# Substitutions in a minibinder against a Phaeodactylibacter BFN domain-containing protein

Target sequence: MDYITVEVAALTDAPDQSQAFVLVLEEVDGFRRLPIKLGHAEAQAIALAVQSRELSRPATHDLFAGVLQSAGLQLREARINRMEGEAFCALLTFRKPDGDTFEQDARPSDAIALALRLSCPVKVADNIMDEHGILSNRLTPNTAWIKGKLEDYTLPELEALLQQAVEREDYQSASRIRDAITRLSNS

Starting minibinder, 63 residues: DFLFLFRYKDDLFSLYRDEEDGKNYLEVFKKEGNEFIKIAEVEFENPELAKEFIKEKYGVKDL

Modelled complex:
Amino acid sequence: MDYITVEVAALTDAPDQSQAFVLVLEEVDGFRRLPIKLGHAEAQAIALAVQSRELSRPATHDLFAGVLQSAGLQLREARINRMEGEAFCALLTFRKPDGDTFEQDARPSDAIALALRLSCPVKVADNIMDEHGILSNRLTPNTAWIKGKLEDYTLPELEALLQQAVEREDYQSASRIRDAITRLSNS
Amino acid sequence: DFLFLFRYKDDLFSLYRDEEDGKNYLEVFKKEGNEFIKIAEVEFENPELAKEFIKEKYGVKDL
């Protein structure tokens, strides 16, 4: 199973006025974004990893990261690996002091909150990005809580994305976009 | 309390409200390799002023 490195692109109020937040993960070397709906506490845990403010007492994930480090456990990967029902699942890979590794199931929010604190890569399974990812224009940070695949875009939008992919020498994305343009031209 | 966080180009913008003083703090980070280095911290009376500052100083659109 192929995994793609992502980073946090946004964490904002959900546009549907549900009082939820949306975390947006974006491919480091591509154009797909994965939106993940979160509750406030989950979003706050991620935000605290980015913010530089000092807290008088350690937050839960600060404590968690500290215990892992004191026990000599190294977080090697945080992967969003599957869906269970409508929820995304994550898998943490730890290395023990003796060199053996083990995996732990986690919510994506907790996996990301720990990964940011421990400077660990975050990855998403390619099939999850294919099925649930959306295309983004990196020039517009509020672009598109539009769930979709390439078939959900208009021809002018696809042509603009193709130009950007070629300019970045991202030929794998360019190929996917060209295929989508061909499909729209033949329908 | 957390308000928003987002990436734009090589910059990361984080806005939060400090409950003790009621003020809003915008932190701006620049990506340097695999790290984000804080390059600015600005205090605002409300979140809309922070959004306008981001638009004006960093050229962010559609915020």

## The site

The target is a BFN domain-containing protein from Phaeodactylibacter. Its site comprises a strand (E7 to D13) with nearby F21, a helix (H40 to Q51) leading into S52 and R53, and a loop around L139 to N142. All structures and effects described here are predicted by computation, and none has been tested by experiment.

In the starting design, the binder's first strand pairs with the target strand through backbone hydrogen bonds from L5 to target L11 and from R7 to target A9. Binder F2 lies between the target's strands and helix, F6 and Y8 face the target loop, and Y16, E27 and K38 meet the end of the helix. Below, target residues are marked as such, and all others belong to the binder. Each variant is made from the best design so far and compared with it.

## The paired strands and their surroundings

R7Q+L63P is expected to reduce affinity. Before the change, R7 forms a salt bridge with target E7 and rests against target A9, while L63 only grazes target N142. Glutamine cannot supply the positive charge, which may explain the loss, but the variant cannot be placed reliably on the target and the proline may also contribute.

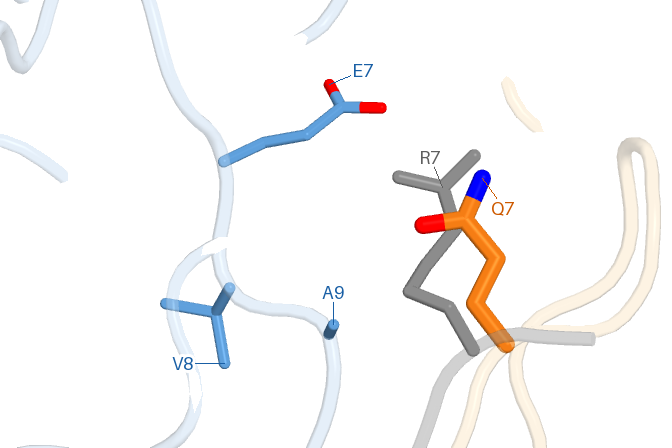
R7Q overlaid on the earlier design's pose near target E7, V8 and A9, with the old side chain gray, the new one orange and target residues blue. Throughout, dashed lines are the polar contacts of just the one model drawn; the description keeps to bonds found in a majority of the models.

Y16E+K31R is expected to leave affinity about the same. Y16 lies against target Q51 and R53, whereas E16 forms a salt bridge with that arginine. The bridge from K31 to target E7 dwindles to a marginal contact with R31. S14 gains a hydrogen bond to target Q51 while F2, L5 and Y8 lose contacts, so gains and losses may cancel.

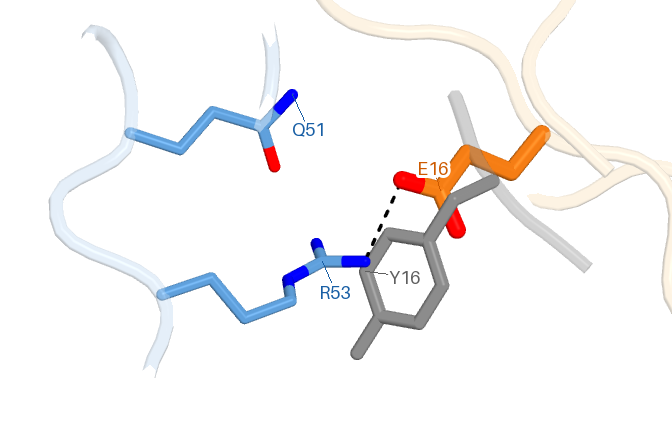
Y16E beside target Q51 and R53.

For F6Y+Y16K, little change in affinity is predicted. Y6 keeps the contact with target A10 but not P141, and K16 brings a like charge close to target R53. The binder shifts, losing some contacts and gaining hydrogen bonds to target H40 and Q51, which may offset the repulsion.

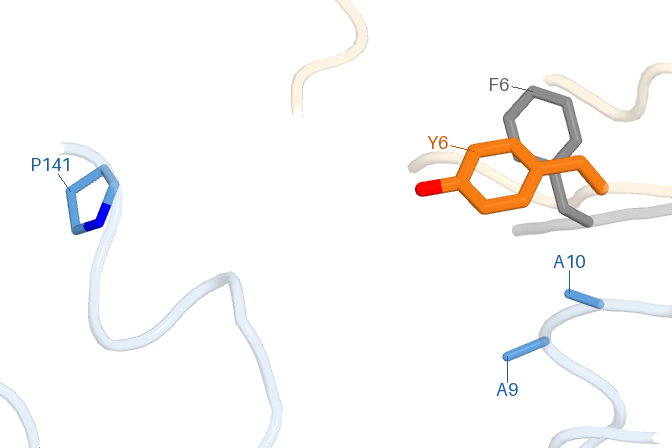
F6Y with target A9, A10 and P141.

K38R+L63M is expected to have no appreciable effect on affinity. Position 38 trades a hydrogen bond with target S52 for a packing contact, while position 63 gains a backbone hydrogen bond to target N142. Both substitutions largely preserve side-chain character, and the starting design remains the best so far.

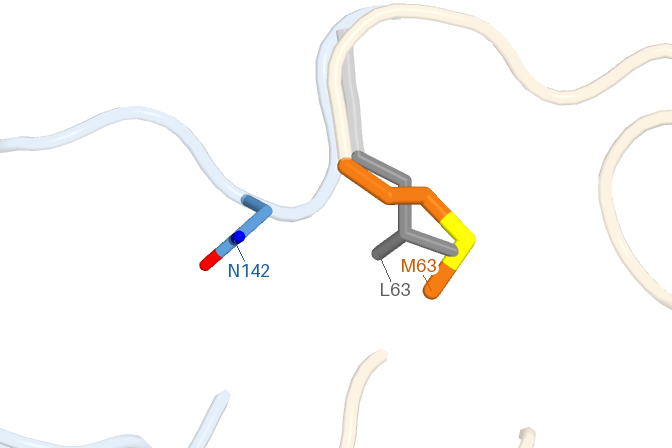
L63M next to target N142.

## The target helix and the neighboring strand

L5M+P47K is expected to enhance affinity, and both substitutions are carried forward. M5 retains leucine's backbone pairing and its contacts with target L11 and V50, and its longer, flexible side chain also reaches target A47 and Q51. In the binder's helix, P47 has no persistent partner, but K47 forms a salt bridge with target D13. Elsewhere, S14 gains a hydrogen bond to target Q51, and E27 exchanges hydrogen bonds with target S52 for a salt bridge with target R53. Either substitution could account for the gain.

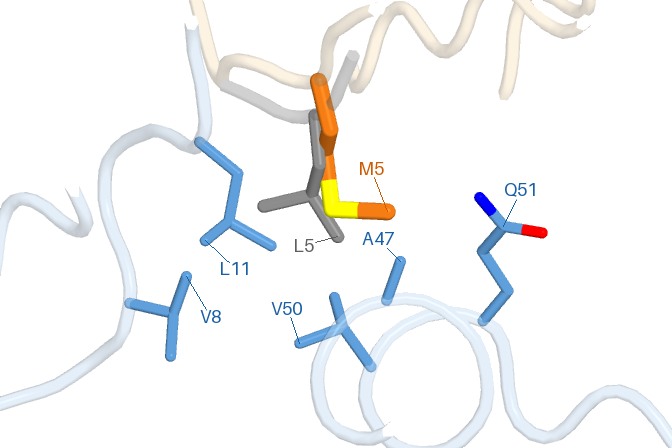
L5M among target L11, A47, V50 and Q51.

F2Y+E27Q is expected to reduce affinity. F2 occupies a nonpolar patch formed by target L11, F21, A43 and A47, where a hydroxyl may be hard to accommodate, and glutamine removes the charge that pairs with target R53. Both explanations are tentative because the variant's binding mode is uncertain.

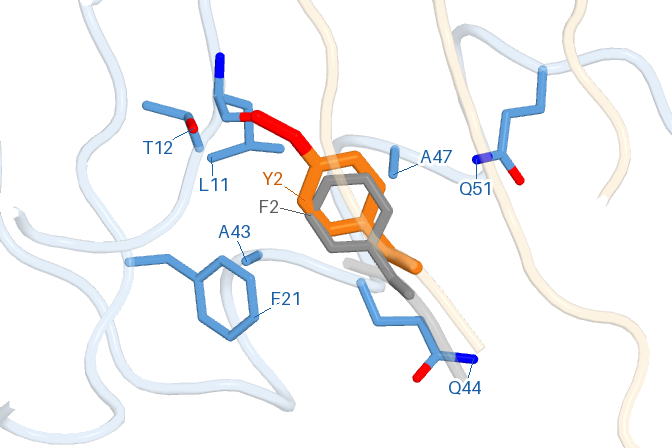
F2Y among target L11, F21, A43 and A47.

With D1S+D62G, predicted affinity is essentially unchanged, and neither substitution is retained. S1 loses the hydrogen bond from D1 to target H40, while position 62 only skims the target loop as either residue. Neither aspartate appears essential.

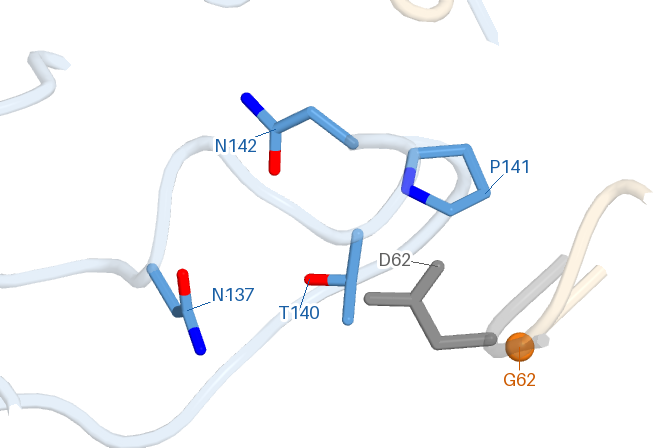
D62G near target T140, P141 and N142.

F2Y+M5G is expected to reduce affinity sharply, and no dependable bound arrangement emerges. Besides adding the hydroxyl at position 2, the variant removes the side chain that spans target L11, A47, V50 and Q51. Glycine is also a poor strand former, so lost packing and a looser backbone may both explain why it fares worse than F2Y+E27Q.

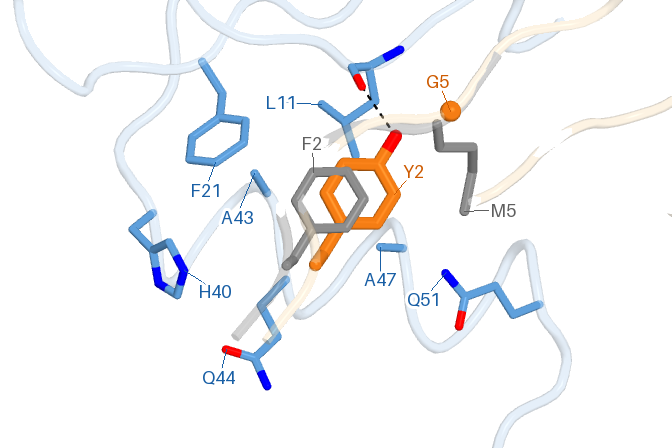
F2Y+M5G with target L11, F21, A43, A47 and Q51.

A large reduction in affinity is expected for F6V+R7Y. In the best design so far, F6 contacts target A10 and R7 pairs with target E7. Valine offers less surface and tyrosine lacks the charge, although the complex is too uncertain to show what either does instead.

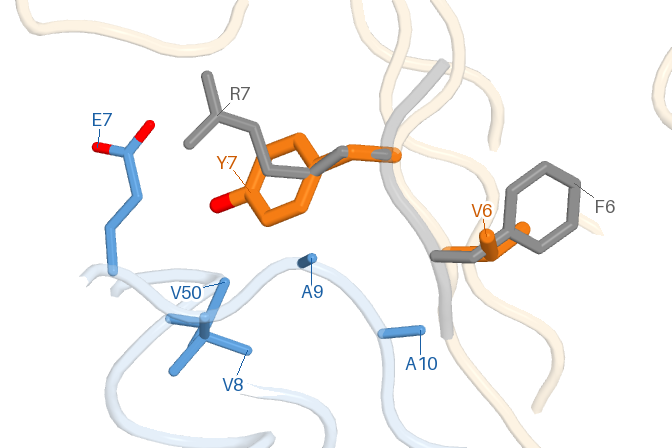
F6V+R7Y along target E7, V8, A9 and A10.

F4Y+R7V is expected to reduce affinity. It alters the ring that rests on target T12 and again removes the arginine opposite target E7. The new contacts cannot be assigned, but since valine favors strands, strand propensity alone is probably not enough at position 7.

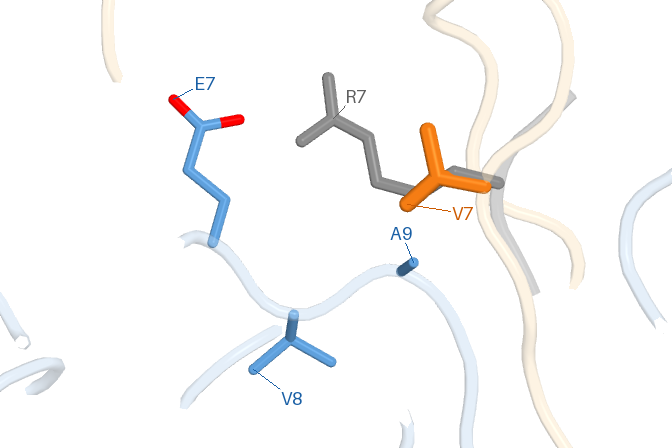
R7V opposite target E7, V8 and A9.

F2I+D62G is expected to enhance affinity and becomes the best design so far. I2 keeps contacts with target F21, A43 and A47, leaves target L11 and gains target Q44, which also replaces target H40 as its backbone hydrogen-bond partner. G62 remains in light contact with the target loop, and Y8 gains a contact with target P141. D62G was neutral alongside D1S, which hints that the compact, branched isoleucine suits the helix face, but no variant isolates it.

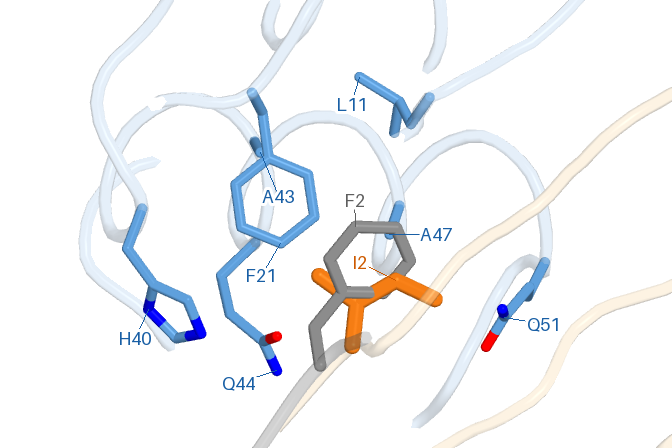
F2I among target F21, H40, A43, Q44 and A47.

## The strand edge and the end of the helix

F6Y+R7D is expected to reduce affinity greatly. F6 now contacts target A10, P141 and T143, and tyrosine adds a polar group to that ring. Aspartate would face target E7 with a like charge, a plausible source of repulsion, though the modelled complex is too unreliable to confirm this.

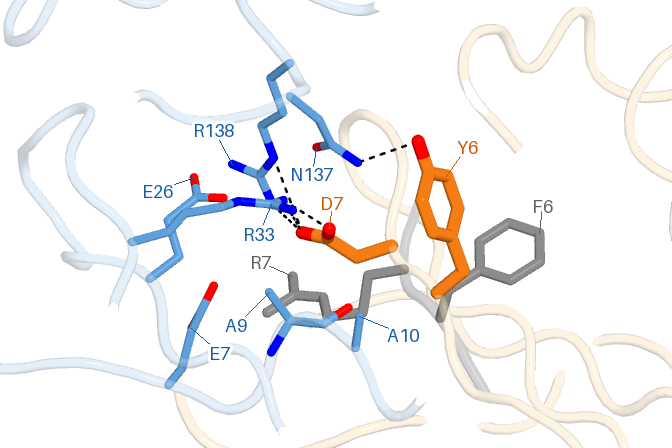
F6Y+R7D with target E7, A9, A10 and surrounding residues.

R7S+E27K is predicted to reduce affinity. S7 preserves the backbone bond to target A9 but loses the salt bridge to target E7. K27 gives up the bridge to target R53 and forms one with target E54. The new ion pair apparently does not compensate for those lost.

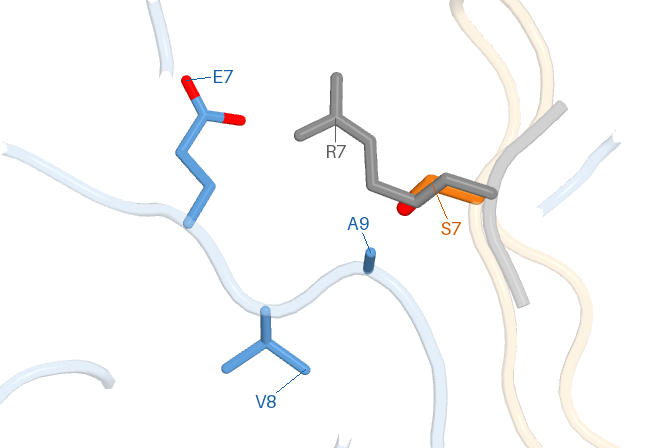
R7S opposite target E7, V8 and A9.

For F6L+R7L, the expected reduction in affinity is large. L6 only brushes target A9 and A10, without phenylalanine's loop contacts, and V60 parts from target P141. L7 keeps the backbone bond to target A9 but cannot form a salt bridge, suggesting that strand pairing needs support from the side chains.

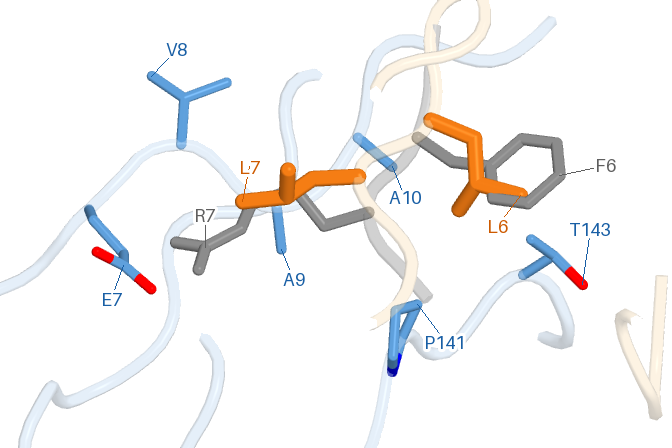
F6L+R7L with target E7, A9, A10, P141 and T143.

F4V+L12N is expected to reduce affinity substantially, and the binder's placement becomes uncertain. F4 makes only slight contact with target L11 at this stage, while L12, on the second strand, lies against target V50. A polar asparagine may suit that valine poorly, and either substitution could also disturb the binder's own fold.

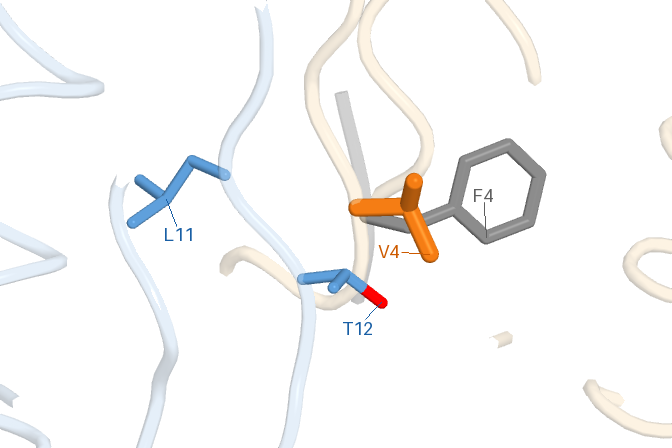
F4V beside target L11 and T12.

## The target loop

F6Y+V60T is expected to reduce affinity. Y6 makes only glancing contact with target A9 and A10, and positions 6, 8 and 60 all lose their contact with target P141. I2 also loses target A43. Added hydroxyls may weaken the nonpolar cluster around the proline, although F6Y was tolerated earlier alongside Y16K.

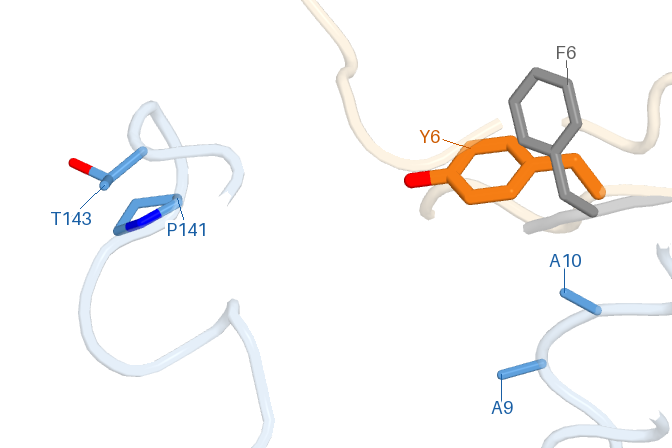
F6Y near target A9, A10, P141 and T143.

F6L+F44V is expected to enhance affinity greatly, and both substitutions are kept. Where F6 met target A10, P141 and T143, L6 meets target L139. Y8 and V60 release target P141, G62 forms a backbone-to-backbone hydrogen bond with target L139, and F4 regains target T12. Position 44 has no lasting target contact before or after, so any effect of it is presumably indirect. The new fit against the loop may explain the gain, but leucine alone cannot be credited, since it made no such contact when combined with R7L.

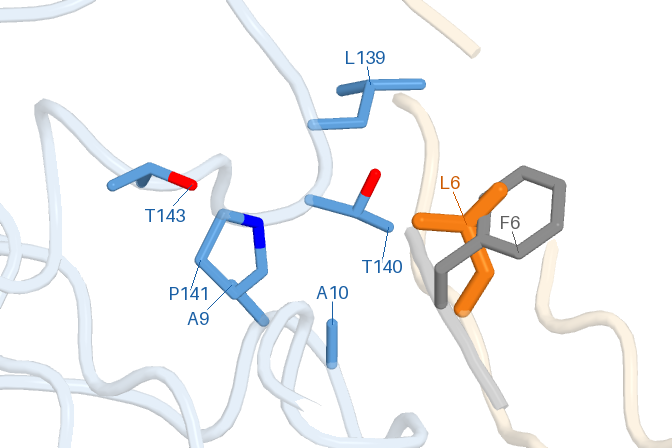
F6L with target A10, L139, P141 and T143.

L6E+L63A is expected to reduce affinity. E6 leaves target L139 and makes only faint contact with target A9 and A10, while A63 loses a marginal contact with target L139. Y8 and G62 also disengage from that leucine, and F4 from target T12. A carboxylate is probably a poor partner for this nonpolar part of the loop.

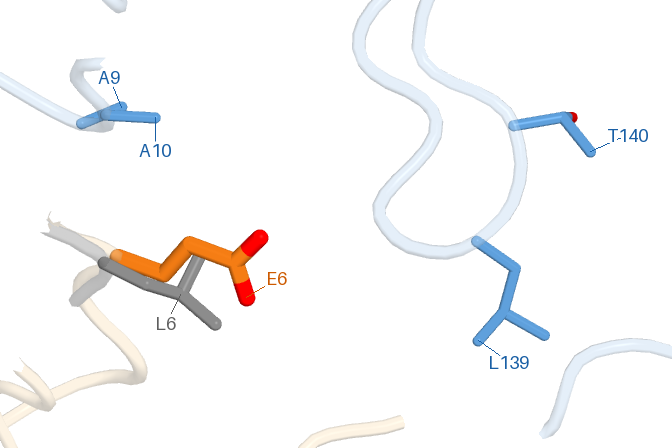
L6E near target A9, A10, L139 and T140.

## The interface as a whole

The best design overall carries F2I+L5M+F6L+F44V+P47K+D62G. Its interface is modelled with confidence, and its predicted affinity is far higher than that of the starting design.

Final sequence: DILFMLRYKDDLFSLYRDEEDGKNYLEVFKKEGNEFIKIAEVEVENKELAKEFIKEKYGVKGL

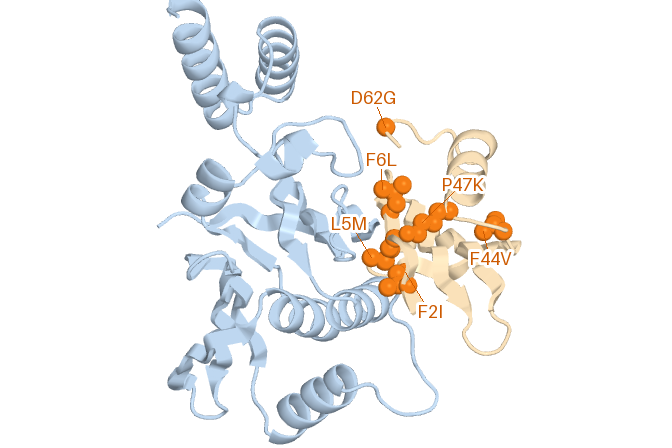
The final complex, with the target pale blue, the binder pale orange and side chains that differ from the start as orange spheres.

The predictions favor a binder strand that pairs with target A9 and L11 and presents nonpolar side chains to the helix and loop. These are isoleucine at position 2 against target Q44 and A47, methionine at 5 reaching from target L11 to the helix, and leucine at 6 with tyrosine at 8 against target L139. F4 covers target T12, L12 and F36 cover target V50, and the backbone of G62 bonds to the target loop.

Around this core, the predictions favor complementary polar groups: R7 with target E7, E27 with target R53, K47 with target D13, and S14 with target Q51. Arginine at position 7 has the most consistent support, as every variant replacing it has lower predicted affinity. The predictions also disfavor variants with tyrosine at 2, glycine at 5, glutamate at 6, asparagine at 12, threonine at 60 or no negative charge at 27. Because the substitutions were made in pairs, each of these single-position preferences remains an inference.